# Fitting a Small Binder to RadC

How do you cover a patch of leucines, valine and isoleucine when lysines and arginine stand right beside it? Hydrocarbon surfaces favor being buried, while charges need water or a partner. That is the problem posed by a largely helical site on our target, the DNA repair protein RadC from Bacteroidota. All the structures and binding effects here come from computation, and none from experiment.

The target sequence: MKPTKELHPLDISLCQEVHIHYKRLLYDETKKIRSSQSAQNIFRDFADADRLDYKEFFWVILLTNANQVIAISEISIGGTTGTLVNTKEIVQLALLTNTSGVIIAHNHPSGKLCASASDRKITYRIKKILSLLDIKLLDHIILTSESYTSFADEGWL

Our starting binder, 83 residues long: GPTLLERAAAARIYRGQNPENYQLGEVEQDGERAFYVAPKGTKPEDYEAAFEELIEFIMADPELAREYRQIVRALEREEAAAQ

Folding the sequences together gives this model.
Amino acid sequence: MKPTKELHPLDISLCQEVHIHYKRLLYDETKKIRSSQSAQNIFRDFADADRLDYKEFFWVILLTNANQVIAISEISIGGTTGTLVNTKEIVQLALLTNTSGVIIAHNHPSGKLCASASDRKITYRIKKILSLLDIKLLDHIILTSESYTSFADEGWL
Amino acid sequence: GPTLLERAAAARIYRGQNPENYQLGEVEQDGERAFYVAPKGTKPEDYEAAFEELIEFIMADPELAREYRQIVRALEREEAAAQ
């Protein structure tokens, strides 16, 4: 059994110690994001489908400068609506994995596909913080159990 | 020790200075976790010393020191505005 081509894998225990659930997607071919649909498929495959109608989650996909997936992780959220996103986790994970681009996602348990004012505010804040670190926010996916909306497709970025 | 924002600013400067020879590492210290910029292959017990050398390098160059401080201030403003 032979390692193929070498990214140094980050040990998942590092992510767990900072309350980040890090999972590296390893394939014979590296997954590449080509569209909002490919991004939402990756989030949906990672997500706990049984809980999408029950609870809010926030996730991040970390990407190389060629839009190849480095990792996907759940991000801590708080507050009464679950919208207080721990942006420090996003920054730490992106820097630890030497990320060039980021896609974020969250779900609406209600099934509504429209972006709230708070969704737009957190998207702008994350975009601004990442840009100060020379990292691009490429999209924000709103996921429901049956469908999705992409900020990039809608022109909201 | 350095804040997350100071480490982020140092990491951004490191990437701009040809980052091929450096990496980010993480250590645990008395129940706290911190990440550091260090040369590739640095063992966890040496991360703090390696990071101190990077900071000394940044501070010894007036243009890098200015950039570092500007990035830290900008990140602090964004974090404060979100509160």
């Amino acid at each position: 059994m032979k390692p193929t081509k070498e990214l140094h894998p980050l040990d998942i225990s590092l992510c767990q110690e900072v309350h980040i659930h890090y999972k590296r997607l390893l394939y014979d071919e590296t997954k590449k994001i080509r569209s909002s649909q490919s991004a939402q498929n990756i989030f949906r495959d990672f997500a706990d489908a049984d809980r999408l109608d029950y609870k809010e989650f926030f996730w991040v996909i970390l990407l190389t400068n060629a839009n190849q997936v480095i990792a996907i992780s759940e991000i801590s959220i708080g507050g009464t609506t679950g919208t207080l996103v721990n942006t420090k986790e996003i920054v730490q994970l992106a820097l630890l994995t030497n990320t060039s681009g980021v896609i974020i996602a969250h779900n609406h348990p209600s099934g509504k596909l429209c972006a709230s004012a708070s969704d737009r505010k957190i998207t702008y804040r994350i975009k601004k913080i990442l840009s100060l670190l020379d990292i691009k926010l490429l999209d924000h996916i709103i996921l429901t159990s049956e469908s999705y909306t992409s900020f990039a497709d809608e022109g909201w970025l | 020790g350095p804040t997350l924002l100071e480490r982020a600013a140092a990491a951004r400067i490191y990437r701009g200075q040809n980052p091929e020879n450096y990496q980010l590492g993480e250590v645990e210290q008395d129940g706290e976790r911190a990440f550091y910029v260090a040369p590739k292959g640095t063992k966890p017990e040496d991360y703090e010393a390696a990071f101190e050398e990077l900071i000394e390098f940044i501070m010894a160059d007036p243009e890098l020191a200015r950039e570092y401080r500007q990035i830290v201030r900008a990140l602090e403003r964004e974090e404060a505005a979100a509160q």

Each design changes the best binder so far, which we call the template, and is compared with it. Changed residues always belong to the binder.

## 1. Positions 4, 75 and 79

We begin with leucine 4 to asparagine, leucine 75 to alanine and glutamate 79 to glutamine. In the first helix, Leu4 rests against target Lys88 and Gln92. In the third, Leu75 touches target Leu132, and Glu79 forms a salt bridge with target Lys88.

Computed binding goes down sharply, and no reliable binding arrangement emerges. Lost hydrophobic surface is a plausible cause, but we cannot single out one change.

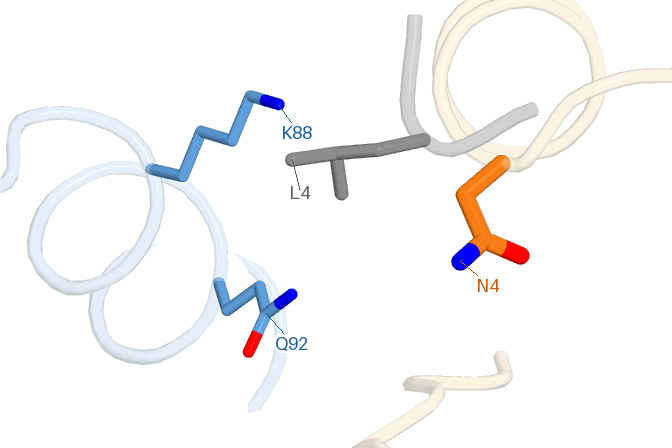
Leucine 4 to asparagine, overlaid on the template's pose near target Lys88 and Gln92, with the old side chain gray, the new orange and the target's residues blue. Throughout, dashed lines are the polar contacts of just the one model drawn; the text counts only contacts that most of the models share.

## 2. Position 8

Next comes alanine 8 to leucine, in the first helix, where the alanine touches target Leu133.

This is predicted to weaken binding greatly. The binder cannot be placed with confidence, perhaps because this template does not readily accommodate the extra bulk.

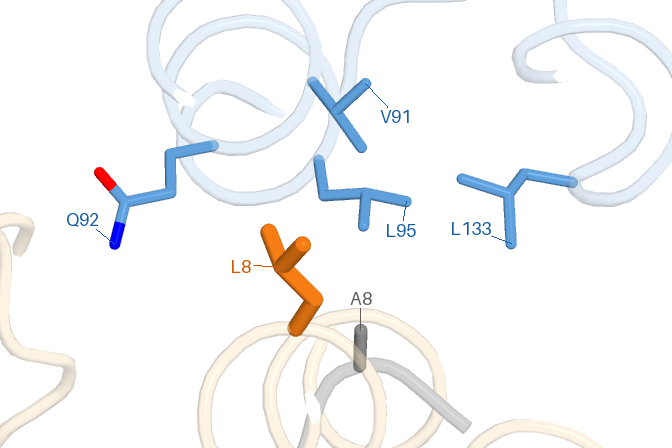
Alanine 8 to leucine, with target Val91, Gln92, Leu95 and Leu133.

## 3. Positions 32, 79 and 82

Now take glutamate 32 to glutamine, glutamate 79 to methionine and alanine 82 to proline. Glu32, in the second strand, has no lasting target contact. Glu79 pairs with target Lys88, and Ala82, in the tail, touches target Arg125.

The design scores above the template and replaces it. Met79 lies against target Thr87, Lys88 and Ile129, and the Pro82 backbone hydrogen-bonds to target Arg125. Binder Gln83 gains contacts with target Leu84, Val85 and Ile122, while Gln32 stays unengaged. Broader packing may outweigh the lost salt bridge, though the credit belongs to the set.

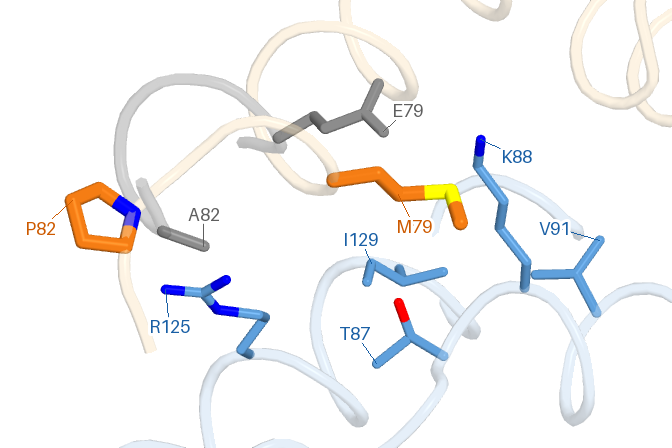
Glutamate 79 to methionine and alanine 82 to proline, with target Thr87, Lys88, Arg125 and Ile129.

## 4. Position 26

In the first strand we have glutamate 26 to isoleucine. The glutamate only grazes target Leu14.

The change is predicted to be harmless but no help, so the template stays. The binder shifts and Ile26 brushes target Leu96, apparently trading one marginal contact for another.

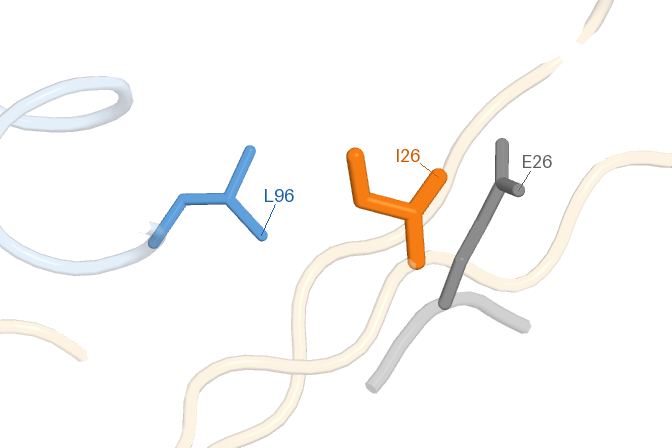
Glutamate 26 to isoleucine near target Leu96, with the old binder overlaid on the new pose.

## 5. Positions 19 and 75

This design pairs proline 19 to tyrosine with leucine 75 to isoleucine. Pro19 is a loop residue without a steady target partner, while Leu75 now touches target Leu132 and Leu133.

It scores far below the template, with no dependable pose. Isoleucine branches near the backbone and may suit this helix poorly, but losing proline could also loosen the loop.

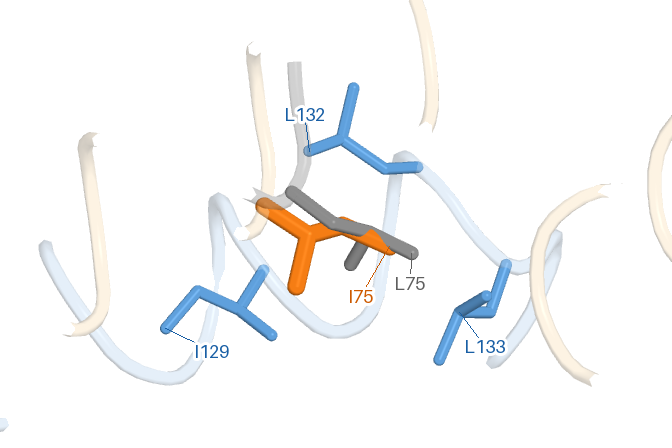
Leucine 75 to isoleucine, with target Ile129, Leu132 and Leu133.

## 6. Position 24

Consider leucine 24 to serine. This first-strand leucine lies against target Leu95 and Leu96.

The change is predicted to improve binding, and we carry it forward. The binder shifts, and Ser24 hydrogen-bonds to the backbone of target Leu95 while still touching Leu96. Even a hydrophobic patch has polar backbone atoms, and a small hydroxyl seems well suited to reaching them.

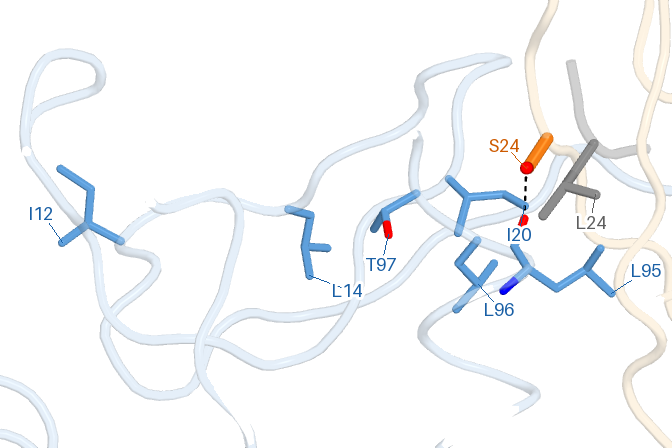
Leucine 24 to serine, with target residues including Leu95, Leu96 and Thr97.

## 7. Position 8

We return to alanine 8 to leucine, now with Ser24 in the binder. The alanine still touches target Leu133.

Computed binding goes down. Leu8 reaches target Val91 and Leu95, but the binder moves: its Leu4 loses target Val91, and its Met79 loses target Thr87 and Val91. The new packing seems to come at the neighbors' expense.

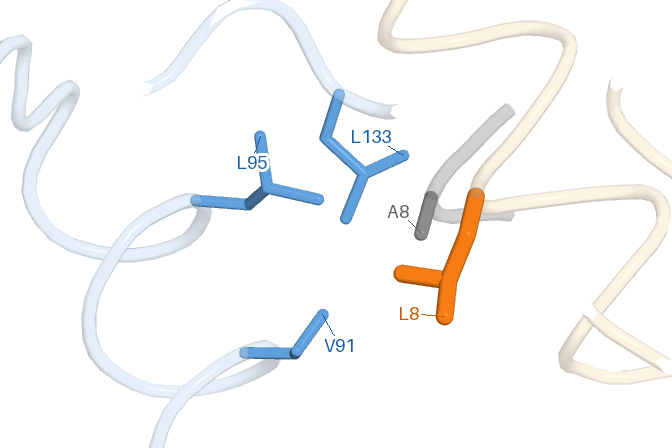
Alanine 8 to leucine, with target Val91, Leu95 and Leu133.

## 8. Positions 8 and 78

Here alanine 8 to leucine, beside target Leu133, joins glutamate 78 to glutamine. Glu78, in the third helix, touches target Lys128 and Ile129 and forms a salt bridge with that lysine.

The pair is predicted to impair binding severely. Leu8 makes the same trade as before. Gln78 keeps the packing and hydrogen-bonds through its backbone to target Arg125, but the salt bridge disappears. Since Leu8 alone costs less, the missing charge probably adds to the damage.

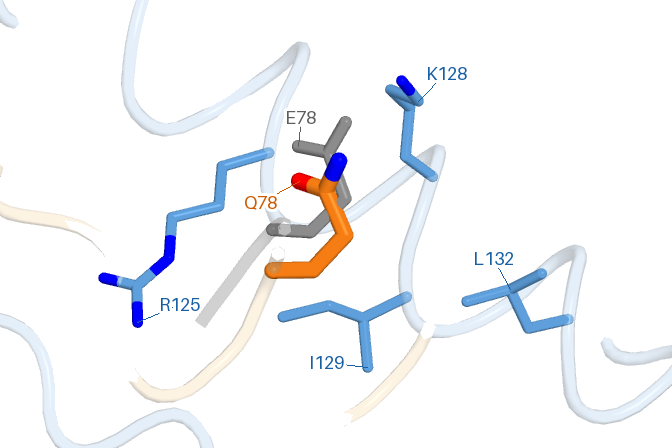
Glutamate 78 to glutamine, with target Arg125, Lys128, Ile129 and Leu132.

## 9. Positions 8 and 26

Now alanine 8 to leucine comes with glutamate 26 to threonine. In this template, Ala8 touches target Leu133, and Glu26 meets target Thr4 through packing and a backbone hydrogen bond.

The combination is predicted to strengthen binding and becomes the template. Leu8 meets target Val91 and Leu95, Thr26 meets target Leu96, and binder Arg15 gains target Leu95. Binder Leu4 again loses target Val91, and backbone bonds from binder Ala81 and Pro82 to target Arg125 go, but Met79 keeps its contacts. Only Thr26 separates this from design 7, so it may permit a pose that accommodates the leucine.

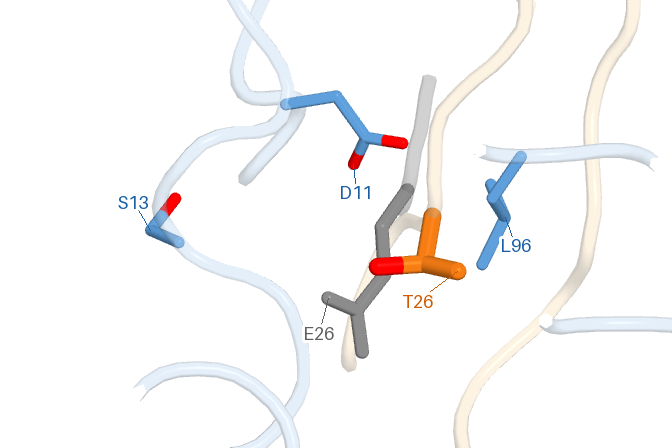
Glutamate 26 to threonine near target Asp11, Ser13 and Leu96, with the old binder overlaid on the new pose.

## 10. Position 28

Farther along the first strand is glutamate 28 to asparagine. The glutamate has no persistent target contact.

This design scores below the template. Asn28 finds no partner either, but the pose shifts: binder Ser24 gains a bond to the backbone of target Leu96, and binder Arg15 leaves target Leu95. Any effect appears indirect.

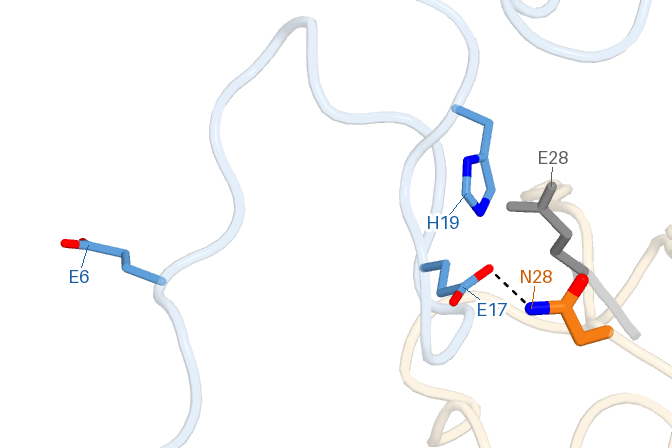
Glutamate 28 to asparagine, with target Glu6, Glu17 and His19.

## 11. Positions 36 and 74

Next are tyrosine 36 to tryptophan and alanine 74 to glutamate. Tyr36, in the second strand, brushes target Leu7, and Ala74, in the third helix, sits against target Leu132.

Together they are predicted to be very harmful. Trp36 holds no steady contact, Glu74 still meets target Leu132, and binder Arg15 slips off target Leu95. A charge against leucine may be costly, although the bulkier ring could also matter.

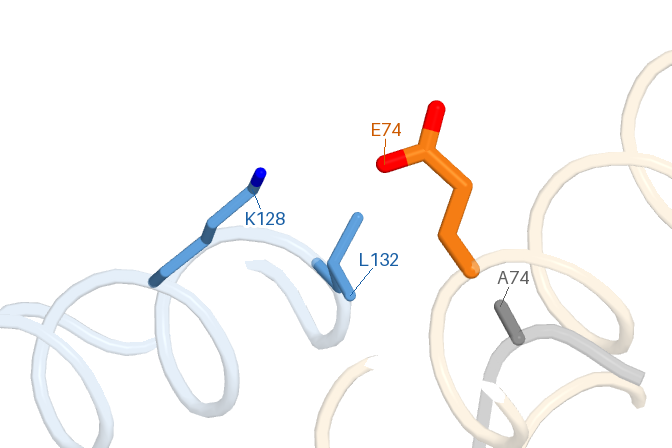
Alanine 74 to glutamate, with target Lys128 and Leu132.

## 12. Position 78

Now we see glutamate 78 to glutamine alone. The glutamate contacts target Arg125, Lys128 and Ile129, pairing its charge with the lysine.

Computed binding drops steeply. Gln78 keeps all those neighbors but loses the salt bridge, and binder Arg15 leaves target Leu95 as the pose shifts. Glutamine is nearly the same shape as glutamate, so charge is the likely explanation.

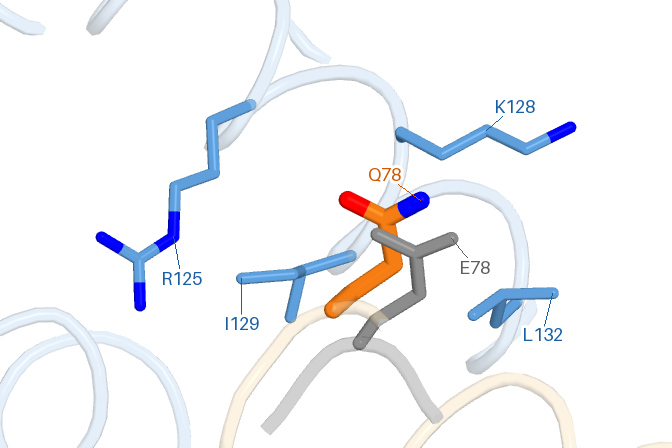
Glutamate 78 to glutamine, beside target Arg125, Lys128, Ile129 and Leu132.

## 13. Position 75

Staying in this helix, take leucine 75 to arginine. The leucine nestles against target Leu132 and Leu133.

The design scores far below the template, and no trustworthy pose is found. Burying a long, charged side chain among leucines probably costs too much.

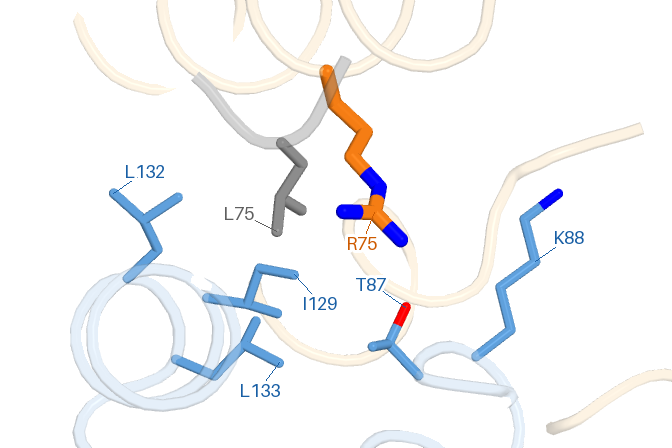
Leucine 75 to arginine, overlaid on the template's pose near target Lys88, Ile129, Leu132 and Leu133.

## 14. Position 47

In the second helix we have tyrosine 47 to methionine. The tyrosine rests on target Leu7.

This is predicted to weaken binding substantially. Met47 makes no lasting target contact, and binder Arg15 loses target Leu95. The rigid ring may provide packing, or support for the binder's fold, that a flexible chain cannot.

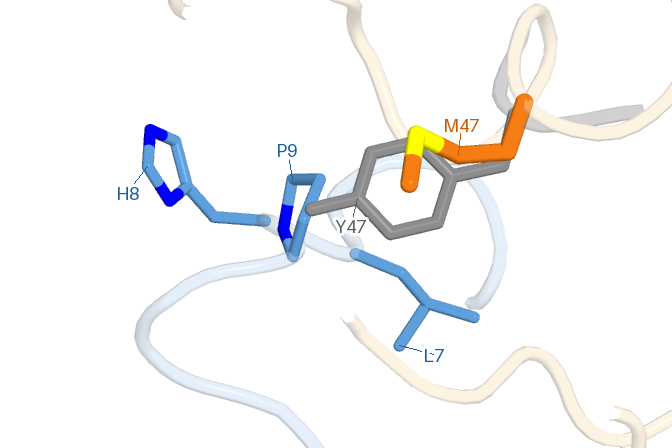
Tyrosine 47 to methionine, with target Leu7, His8 and Pro9.

## 15. Positions 15, 45 and 46

This design combines arginine 15 to lysine, glutamate 45 to glycine and aspartate 46 to glutamate. Arg15, in the first helix, touches target Leu95 and hydrogen-bonds to target Asn98 and the Thr99 backbone. In the second helix, Glu45 skims target Lys5 and Leu7, while Asp46 has no regular partner.

Predicted binding falls a long way. Lys15 keeps target Leu95 but loses the hydrogen bonds, binder Tyr22 and Phe35 lose contacts with that leucine, and neither Gly45 nor Glu46 engages. Lysine probably cannot replace arginine's fan of hydrogen-bond donors, though glycine may also destabilize the helix.

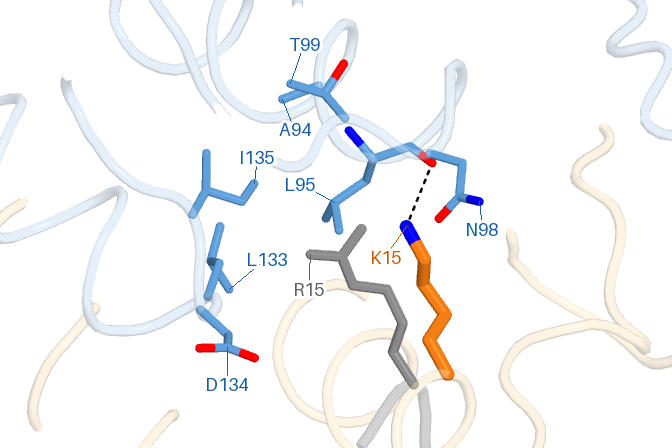
Arginine 15 to lysine, with target residues including Leu95, Asn98 and Thr99.

## 16. Positions 35 and 36

In the second strand come phenylalanine 35 to tyrosine and tyrosine 36 to glutamine. Phe35 covers target Leu95 and Leu96, and Tyr36 grazes target Leu7.

These are predicted to impair binding greatly. The binder shifts, and neither new residue keeps hold of the target. An added hydroxyl may suit the leucine patch poorly, but the neighboring ring's loss could matter as much.

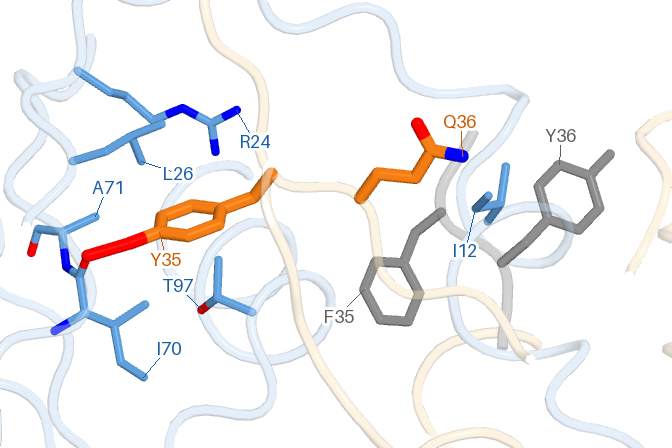
Phenylalanine 35 to tyrosine and tyrosine 36 to glutamine near target Ile12, Arg24, Ile70 and Thr97, with the old binder overlaid on the new pose.

## 17. Positions 36 and 74

Here we have tyrosine 36 to phenylalanine and alanine 74 to valine. Tyr36 lightly contacts target Leu7, and Ala74 meets target Leu132.

The result scores far below the template, without a credible pose. Valine may crowd a close contact, or the tyrosine's hydroxyl may matter, and we cannot separate the two.

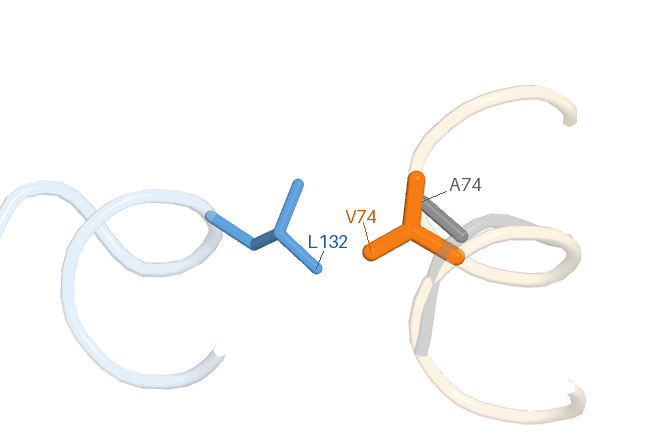
Alanine 74 to valine, overlaid on the template's pose beside target Leu132.

## 18. Positions 44, 45 and 71

Now take proline 44 to leucine, glutamate 45 to tryptophan and isoleucine 71 to leucine. From the second helix, Pro44 and Glu45 skim target Lys5 and Leu7, with the proline also near target His8. Ile71, in the third, just reaches target Leu132.

Computed binding goes down markedly, and the binder sits in a different pose. Leu71 lies against target Leu132 and Leu133, Trp45 brushes target Leu96, and Leu44 has no steady partner. The added packing apparently fails to make up for the rearrangement.

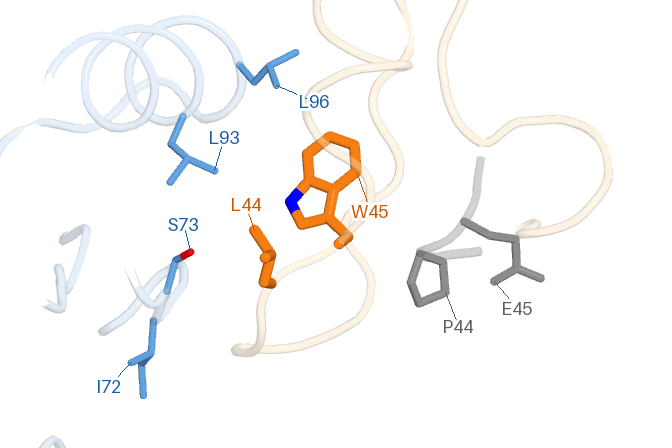
Glutamate 45 to tryptophan and proline 44 to leucine near target Ile72, Ser73, Leu93 and Leu96, with the old binder overlaid on the new pose.

## 19. Position 37

Consider valine 37 to proline, in the second strand. The valine has no sustained target contact.

The change is predicted to be helpful, and we keep it. The pose shifts, yet Pro37 also stays clear of the target. Proline might stiffen the backbone usefully, but the contacts do not explain the gain.

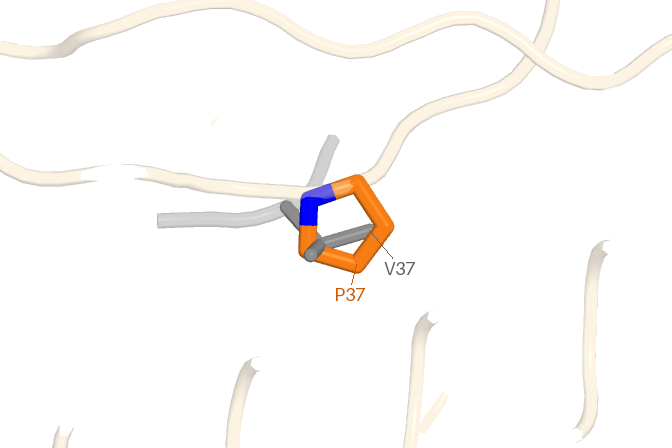
Valine 37 to proline, with no target residue close enough to draw.

## What this target wants

Design 19 is the best overall. It scores far above the start, with a confidently predicted interface, and carries Leu8, Ser24, Thr26, Gln32, Pro37, Met79 and Pro82.

Its sequence: GPTLLERLAAARIYRGQNPENYQSGTVEQDGQRAFYPAPKGTKPEDYEAAFEELIEFIMADPELAREYRQIVRALEREMAAPQ

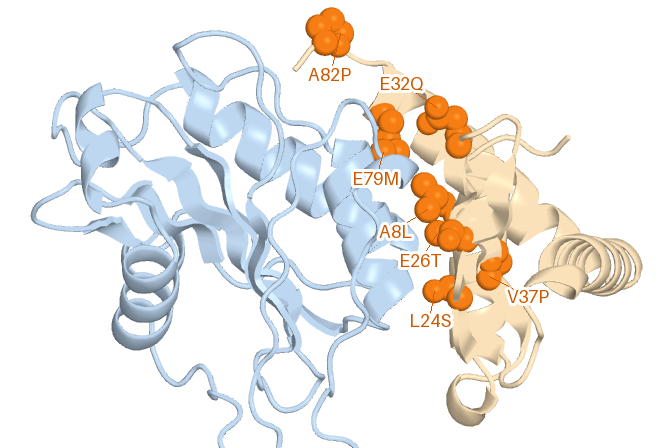
The final complex, with the target pale blue, the binder pale orange and side chains that differ from the start as orange spheres.

The predictions favor closely fitted hydrophobic packing. Binder Leu4, Leu8 and Phe35 cover the target helix from Lys88 to Leu96. Binder Ala74 and Leu75 meet the patch at target Leu132 and Leu133, and binder Met79 spans target Thr87, Lys88 and Ile129. Context matters, since leucine at position 8 appears in an improved design only alongside Thr26.

Around that packing, they favor specific polar partners: a negative charge at binder position 78 for target Lys128, a small hydroxyl at 24 for the backbone of target Leu95, and probably arginine at 15 for target Asn98 and Thr99. They also favor the binder's Tyr47, Glu28 and Pro37, for less certain reasons.

The clearest changes to avoid are neutralizing binder Glu78, putting arginine at 75 and swapping the ring at 47 for methionine. Enlarging binder Ala74 or altering its Phe35 and Tyr36 also looks unfavorable, though that evidence comes only from combined changes.